Side-chain edits in a minibinder for a leucine-rich repeat protein

The target was a leucine-rich repeat domain-containing protein from Halieaceae: MPHQIRTVLSLLFTVLLTAACENYDFKVNDRVVYSPHPLFSDFDVPDQALRTCLEQAIADGVVTAVPRLTTLNCSHAGITDLSGLATFTGLTSLKLSSNNIRNLVELGALSSLVELYLDNNQIVDPVSLYQLPALRVVDLSGNPELQCPSSSGFLRLETVTMPRHCR

The starting binder had 85 residues: SLDAIDRLPPPRDRDERRAKRIMKRLKRFIERQERRGGSMGDRRFHRRLRRYLRQLIKLPLKGKYYKDSTHLAIQHADRILWANR

Predicted complex (target, then binder):
């Protein structure tokens, strides 16, 4: 009986060590440089510019699961349609500056957003942003047709940058 | 990355020649900062990086390949500025 217990414990220890090595990310300066897991690919984003930007960010960050993509900069990309971006529920910082974005409905699902840069777009209705519970920084400058948010629209904001007509 | 600059077709007009020249200078400028171990948050480095960004944004490019490459170069520079703000 003691030999069988030692053999089982040895096999369990070996399996645990093997699984830990295979599941272990290798990091340099707090950046993942290698992961044994495949990159996250289970998303549908019809805007090609947004899809290309997401694919690059996933590859650069070695993102293997949704919670690992926490920051995204897709500025200056020619994006018009944010459909599918709600998949990335781990986003806390999102920069979409200098695109052709109008519709913000997709962003309403990103409840972890803390910083959101939407400057230099074509935004009209900011209402989808009002219920973002963690939002503290927003930039809506350079949106010439923006319907100006009411003072009660952004409850937790530390920094709000508005176009001139909304002073 | 900026490696796509080497795969661009020959420039067809003055604006495309200027775009290629600016993108090559930008690439070398970033690489020099990396090679000497300089901080990517350095104010002087940021000021010059923004100057490259403005030069590229102003170019009235018409051809797809140079427009797309210039957009990628602008995005790369903007990502450095933002990550090190």
């Amino acid at each position: 009986m003691p030999h069988q217990i030692r053999t089982v414990l040895s096999l369990l220890f070996t399996v645990l060590l093997t699984a830990a090595c295979e599941n272990y990310d290798f990091k340099v300066n707090d950046r993942v440089v290698y992961s044994p897991h495949p990159l996250f690919s289970d998303f549908d984003v019809p805007d090609q510019a947004l899809r290309t930007c997401l694919e690059q960010a996933i590859a650069d960050g070695v993102v293997t699961a949704v919670p690992r993509l926490t920051t995204l900069n897709c500025s200056h990309a020619g994006i018009t349609d944010l459909s599918g971006l709600a998949t990335f529920t781990g986003l806390t910082s999102l920069k979409l500056s200098s695109n052709n974005i109008r519709n913000l409905v997709e962003l309403g699902a990103l409840s972890s957003l803390v910083e959101l840069y939407l400057d230099n777009n074509q935004i009209v209705d900011p209402v989808s942003l009002y219920q973002l519970p963690a939002l503290r920084v927003v930039d809506l400058s350079g949106n010439p047709e923006l319907q100006c948010p009411s003072s009660s629209g952004f409850l937790r904001l530390e920094t709000v940058t508005m176009p001139r007509h909304c002073r | 990355s900026l490696d796509a600059i080497d795969r661009l077709p020959p420039p067809r007009d003055r604006d495309e020649r200027r775009a290629k020249r600016i993108m090559k200078r930008l690439k070398r400028f970033i690489e020099r900062q990396e090679r000497r171990g300089g901080s990517m948050g350095d104010r002087r480095f940021h000021r010059r990086l923004r100057r490259y960004l403005r030069q590229l944004i102003k170019l009235p490019l018409k051809g797809k390949y140079y427009k797309d490459s210039t957009h990628l170069a602008i995005q790369h520079a903007d990502r450095i500025l933002w990550a090190n703000r």

The site spanned a target loop carrying Ser75, His76 and Ala77, strands bearing Asn73, Lys95, Glu115 and Tyr117, and a helix with Gln56 and Asp60. The binder met it mainly through its fourth helix. All complexes were modeled and all outcomes predicted, with nothing measured.

Each variant was made from and compared with the current lead, initially the starting design, and its edits were kept only if it took over that role. Below, residues are the binder's unless assigned to the target.

The first variant combined Ile74 to His, Gln75 to Phe and Arg79 to His. Ile74 had rested against target His76, while Gln75 and Arg79 had hydrogen-bonded to the target backbone at Ser75 and Asn73, respectively. Predicted binding was far looser than the current lead's. No reliable pose emerged, perhaps because those backbone bonds depended on polar side chains of suitable reach.

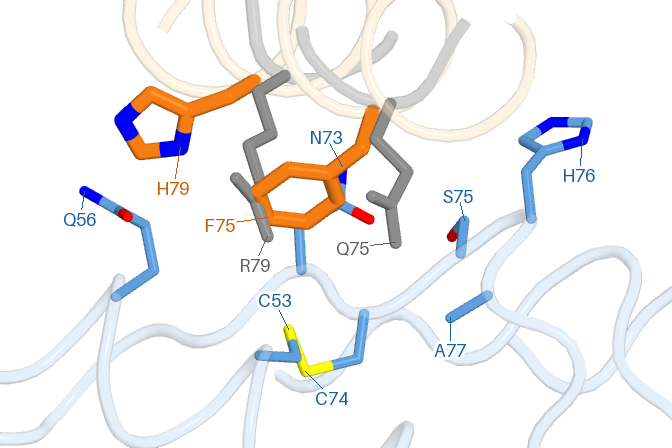
Gln75 to Phe and Arg79 to His, overlaid on the earlier pose near target Asn73 and Ser75, with old side chains gray, new ones orange and target residues blue. The close-ups each come from a single predicted structure, whose polar contacts are dashed; the discussion ignores those that don't recur across predictions.

Next came His71 to Asn, Asp78 to Gly and Arg79 to Trp. His71 had grazed target His76, Asp78 had formed a salt bridge with target Lys95, and both Asp78 and Arg79 had bonded to target Asn73. This variant was predicted to associate less readily. Its placement was uncertain, but glycine cannot form that bridge and may also have weakened the helix.

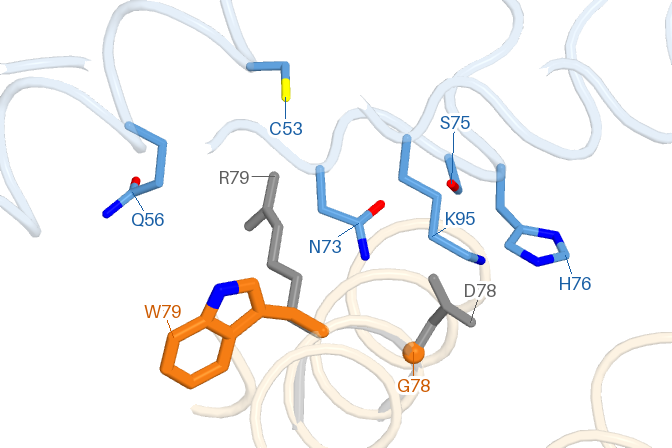
Asp78 to Gly and Arg79 to Trp, overlaid on the earlier pose near target Asn73 and Lys95.

Glu34 to Ile, His46 to Gln and Leu53 to Met altered second- and third-helix residues with no steady target contact. Introducing them gave essentially no shift in predicted binding, and they were not kept. Met53 only brushed target His76 and the others made no lasting contact, which probably left the interface much as before.

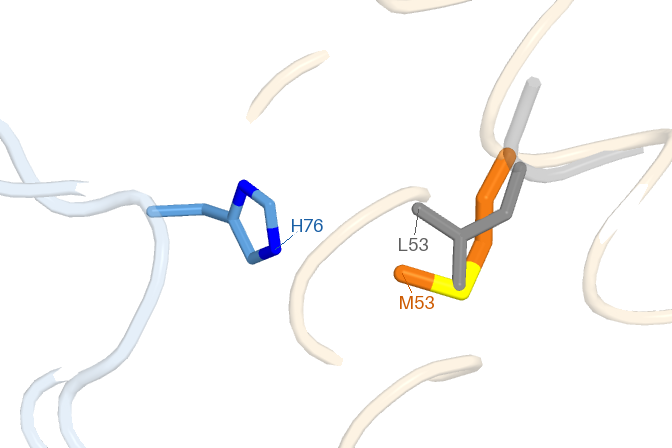
Leu53 to Met beside target His76.

Gln75 to Gly was paired with Trp82 to Arg. Gln75 had lain along the target loop, and Trp82 across target Thr71, Asn73, Ser93, Lys95 and Tyr117. Modeled binding was much looser, with no dependable pose. Arginine probably could not replace the broad indole ring, and would have brought positive charge near target Lys95.

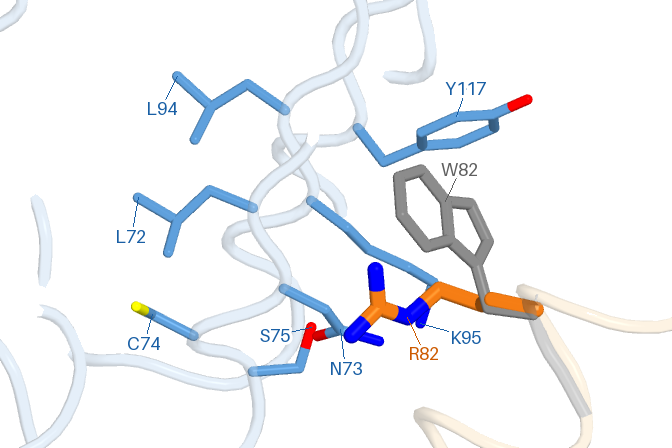
Trp82 to Arg, overlaid on the earlier pose near target Lys95 and Tyr117.

His71 to Phe and Gln75 to Arg replaced a light contact with target His76 and the backbone bond to target Ser75. The variant was expected to associate less readily. Its geometry was unresolved, though arginine may have been too long to fit against the loop.

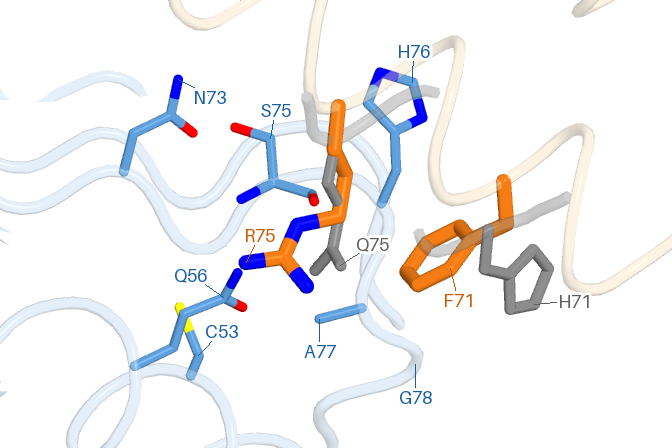
Gln75 to Arg and His71 to Phe near target Ser75, His76 and Ala77.

Gln75 to His, Asp78 to Thr and Trp82 to Asp changed the partners of target Ser75, Lys95 and Tyr117, respectively. Together they brought a steep decline in predicted binding. No convincing complex formed, plausibly because the salt bridge and aromatic packing were removed at once.

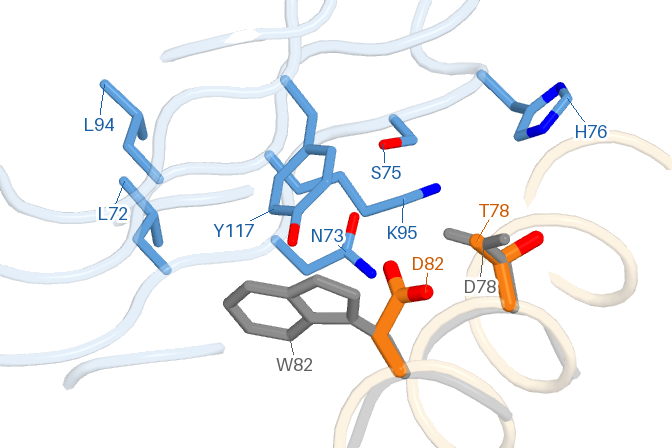
Trp82 to Asp and Asp78 to Thr, overlaid on the earlier pose near target Asn73, Lys95 and Tyr117.

Lys27 to Arg accompanied Arg85 to Gln. Lys27 had no steady target partner, whereas Arg85, at the chain's end, had formed a salt bridge with target Glu115. Binding was computed to be far looser, and the pose was uncertain. The lost charge pair seemed a likelier cause than the conservative swap at 27.

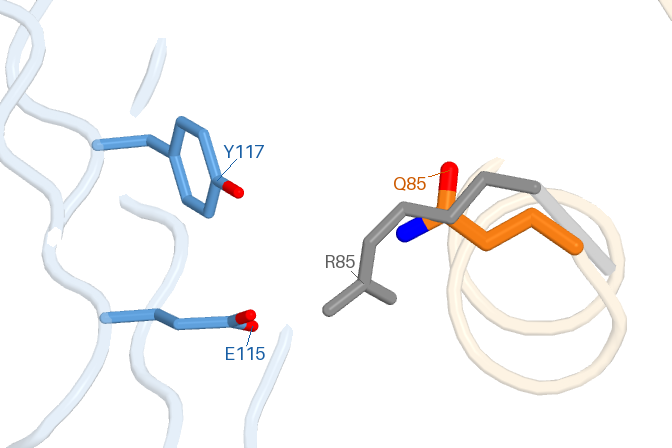
Arg85 to Gln near target Glu115 and Tyr117.

Ile74 to Leu and Gln75 to Asn changed residues that had both leaned on target His76, with Gln75 also bonding to target Ser75. This variant was predicted to associate far more readily and became the current lead. Leu74 still lay against target His76, while Asn75 hydrogen-bonded to the target backbone at both Asn73 and Ser75. Elsewhere, His71 settled onto target His76 and Ala77, and Arg79 gained a salt bridge with target Asp60. The shorter amide may have let the helix sit closer, and leucine generally suits helices better than isoleucine, but neither edit was tested alone.

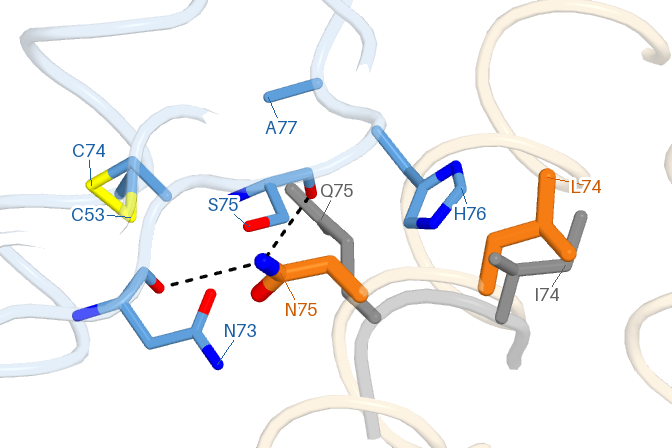
Gln75 to Asn and Ile74 to Leu near target Asn73, Ser75 and His76.

Asp68 to Arg came with His71 to Asn. Asp68 had made no steady contact, while His71 had covered target His76 and Ala77. The result was a decline in predicted binding. Arg68 found no partner and Asn71 reached only target His76, suggesting that the smaller side chain covered too little of the loop.

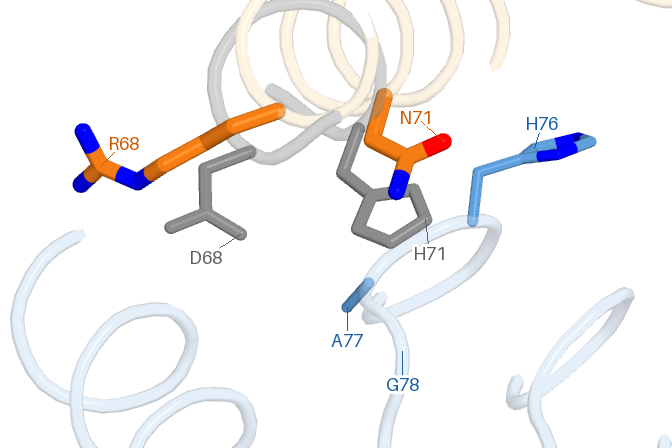
His71 to Asn and Asp68 to Arg, with target His76, Ala77 and Gly78.

His71 to Asn was then combined with Ile57 to Leu, at a third-helix position that had also touched target His76. Modeled binding was looser than the current lead's. Leu57 kept its contact and Asp78 gained a hydrogen bond to target Ser75, but Asn71 again missed target Ala77. That repetition implicated the shared edit without isolating it.

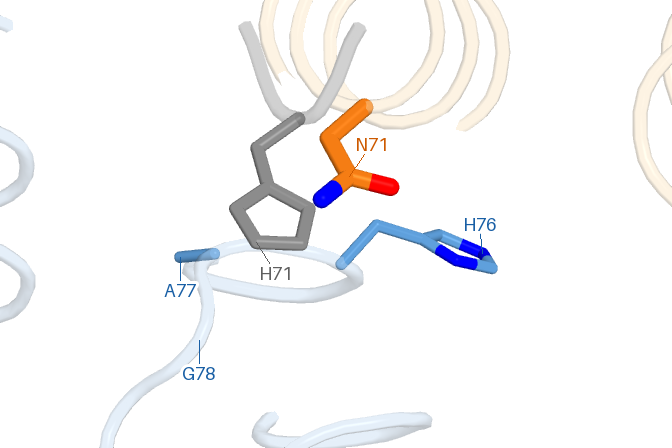
His71 to Asn beside target His76 and Ala77.

His71 to Tyr, Asp78 to His and Trp82 to His replaced the ring on the target loop, the bridge to target Lys95 and the packing against target Tyr117. The variant was expected to associate much less readily and could not be placed reliably. Histidine probably supplied neither aspartate's negative charge nor tryptophan's surface area.

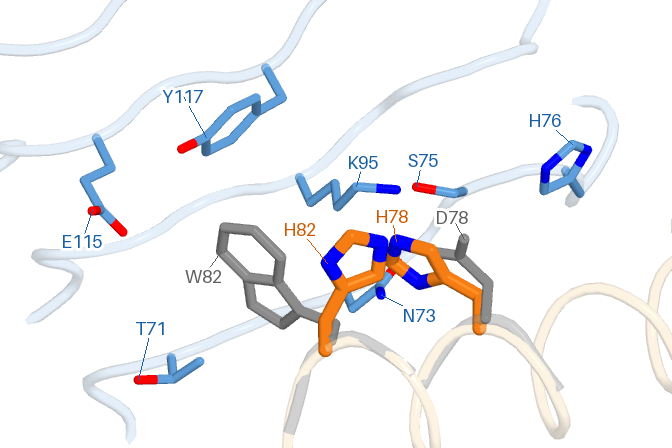
Asp78 to His and Trp82 to His, overlaid on the earlier pose near target Lys95 and Tyr117.

Ile57 to Pro and Leu74 to Phe both altered neighbors of target His76. Introducing them caused a large drop in predicted binding. Both new residues still touched that histidine, although Asp78 no longer did. So small a contact change hardly explained the result; proline may have strained the third helix, or phenylalanine crowded the site.

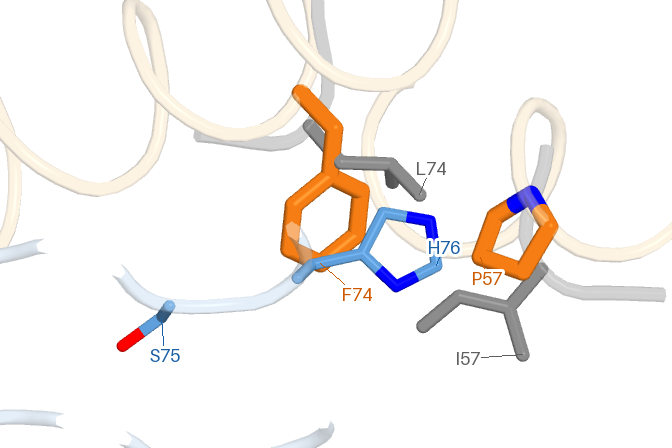
Leu74 to Phe and Ile57 to Pro near target Ser75 and His76.

Asp15 to Gln, Met23 to Leu and Leu53 to Met changed residues lacking steady target contacts. Predicted binding was tighter, and this variant became the current lead, retaining Leu74 and Asn75. Gln15 and Leu23, in the second helix, stayed out of the interface, while Met53 nestled against target His76. Its long, flexible side chain may have helped. However, it had only brushed that histidine in the earlier, neutral variant, so any benefit may have depended on the revised interface, and the second-helix edits could have contributed.

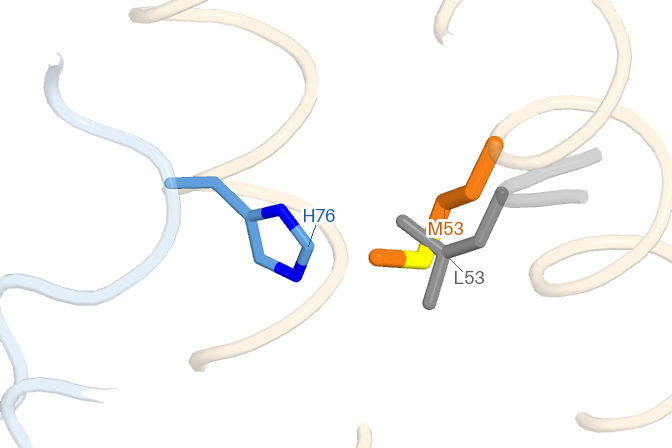
Leu53 to Met, shown with target His76.

Ser1 to Glu was paired with Asp78 to Gln. Ser1 had skimmed target Gln56, and Asp78 had engaged target Asn73, His76 and Lys95. The variant was computed to associate far less readily, with no trustworthy pose. Glutamine can hydrogen-bond but carries no charge, so the missing salt bridge was a plausible cause, consistent with the other replacements at 78.

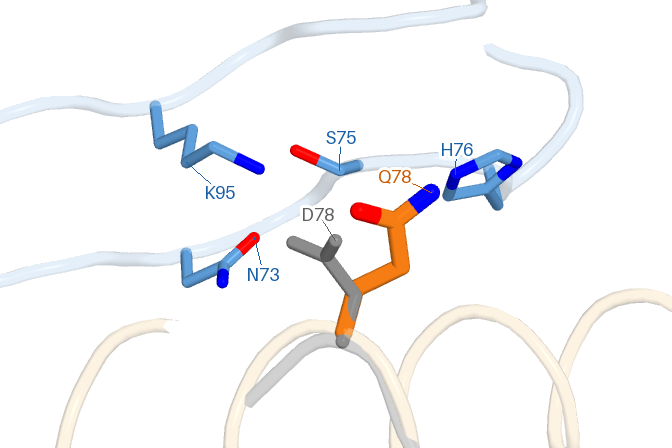
Asp78 to Gln, overlaid on the earlier pose near target Asn73, His76 and Lys95.

Asn75 to Asp and Arg85 to Ala changed the partners of the target backbone and target Glu115. What followed was a sharp fall in predicted binding and an uncertain pose. Aspartate lacks the amide that donates hydrogen bonds to backbone carbonyls, and alanine cannot form a salt bridge, so either edit could have been responsible.

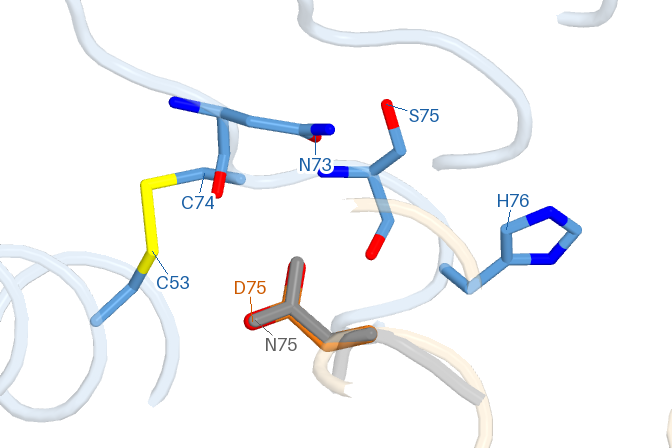
Asn75 to Asp, overlaid on the earlier pose near target Asn73 and Ser75.

Ile57 to Leu came with Arg79 to His. Ile57 had only grazed target His76 in this lead, while Arg79 had touched target Gln56, bridged to target Asp60 and bonded to the backbone of target Asn73. Modeled binding was far looser. Leu57 rested against target His76, but His79 kept only a faint contact with target Asn73, probably lacking arginine's reach and charge.

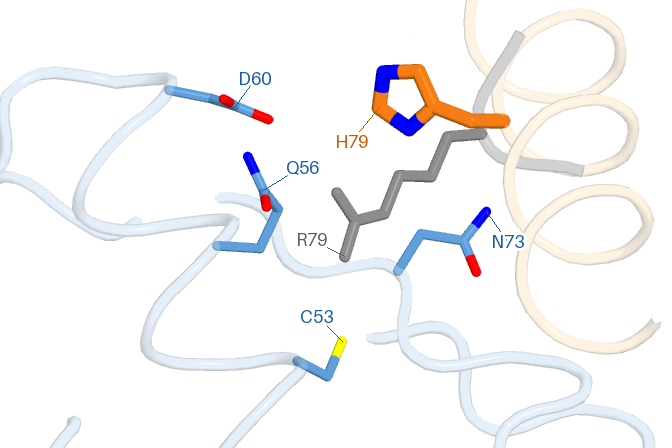
Arg79 to His near target Gln56, Asp60 and Asn73.

Arg79 to Glu and Arg85 to Val replaced the partners of target Asp60 and Glu115. This variant was predicted to associate much less readily. Glu79 hydrogen-bonded to target Asn73, but Val85 made no steady contact. Losing both bridges, perhaps with repulsion from target Asp60, likely explained the decline.

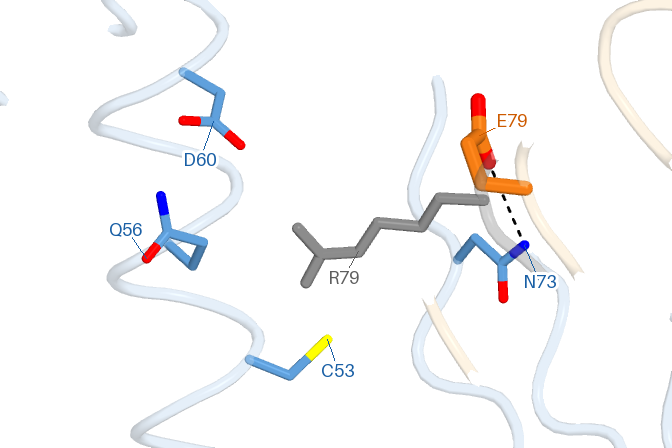
Arg79 to Glu near target Gln56, Asp60 and Asn73.

The best design overall carried Asp15 to Gln, Met23 to Leu, Leu53 to Met, Ile74 to Leu and Gln75 to Asn. It had a confidently modeled interface and was predicted to bind far better than the start. Its sequence was: SLDAIDRLPPPRDRQERRAKRILKRLKRFIERQERRGGSMGDRRFHRRLRRYMRQLIKLPLKGKYYKDSTHLALNHADRILWANR

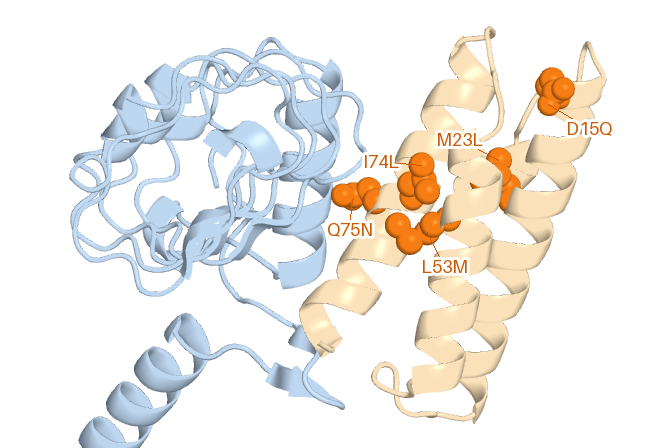
The final complex, with the target pale blue, the binder pale orange and side chains that differ from the start as orange spheres.

Because edits always came in groups, preferences at single positions remained inferences. The predictions favored a binder that surrounded target His76 with the nonpolar Met53 and Leu74, laid the His71 ring along the same loop, and offered the target backbone a short amide at 75. They favored a broad aromatic, Trp82, over the target strands, along with complementary charges: Asp78 for target Lys95, Arg79 for target Asp60 and Arg85 for target Glu115. They argued against removing or reversing those charges, shrinking 71 or 82, placing glycine, an acid or a bulky residue at 75, and combining proline at 57 with phenylalanine at 74.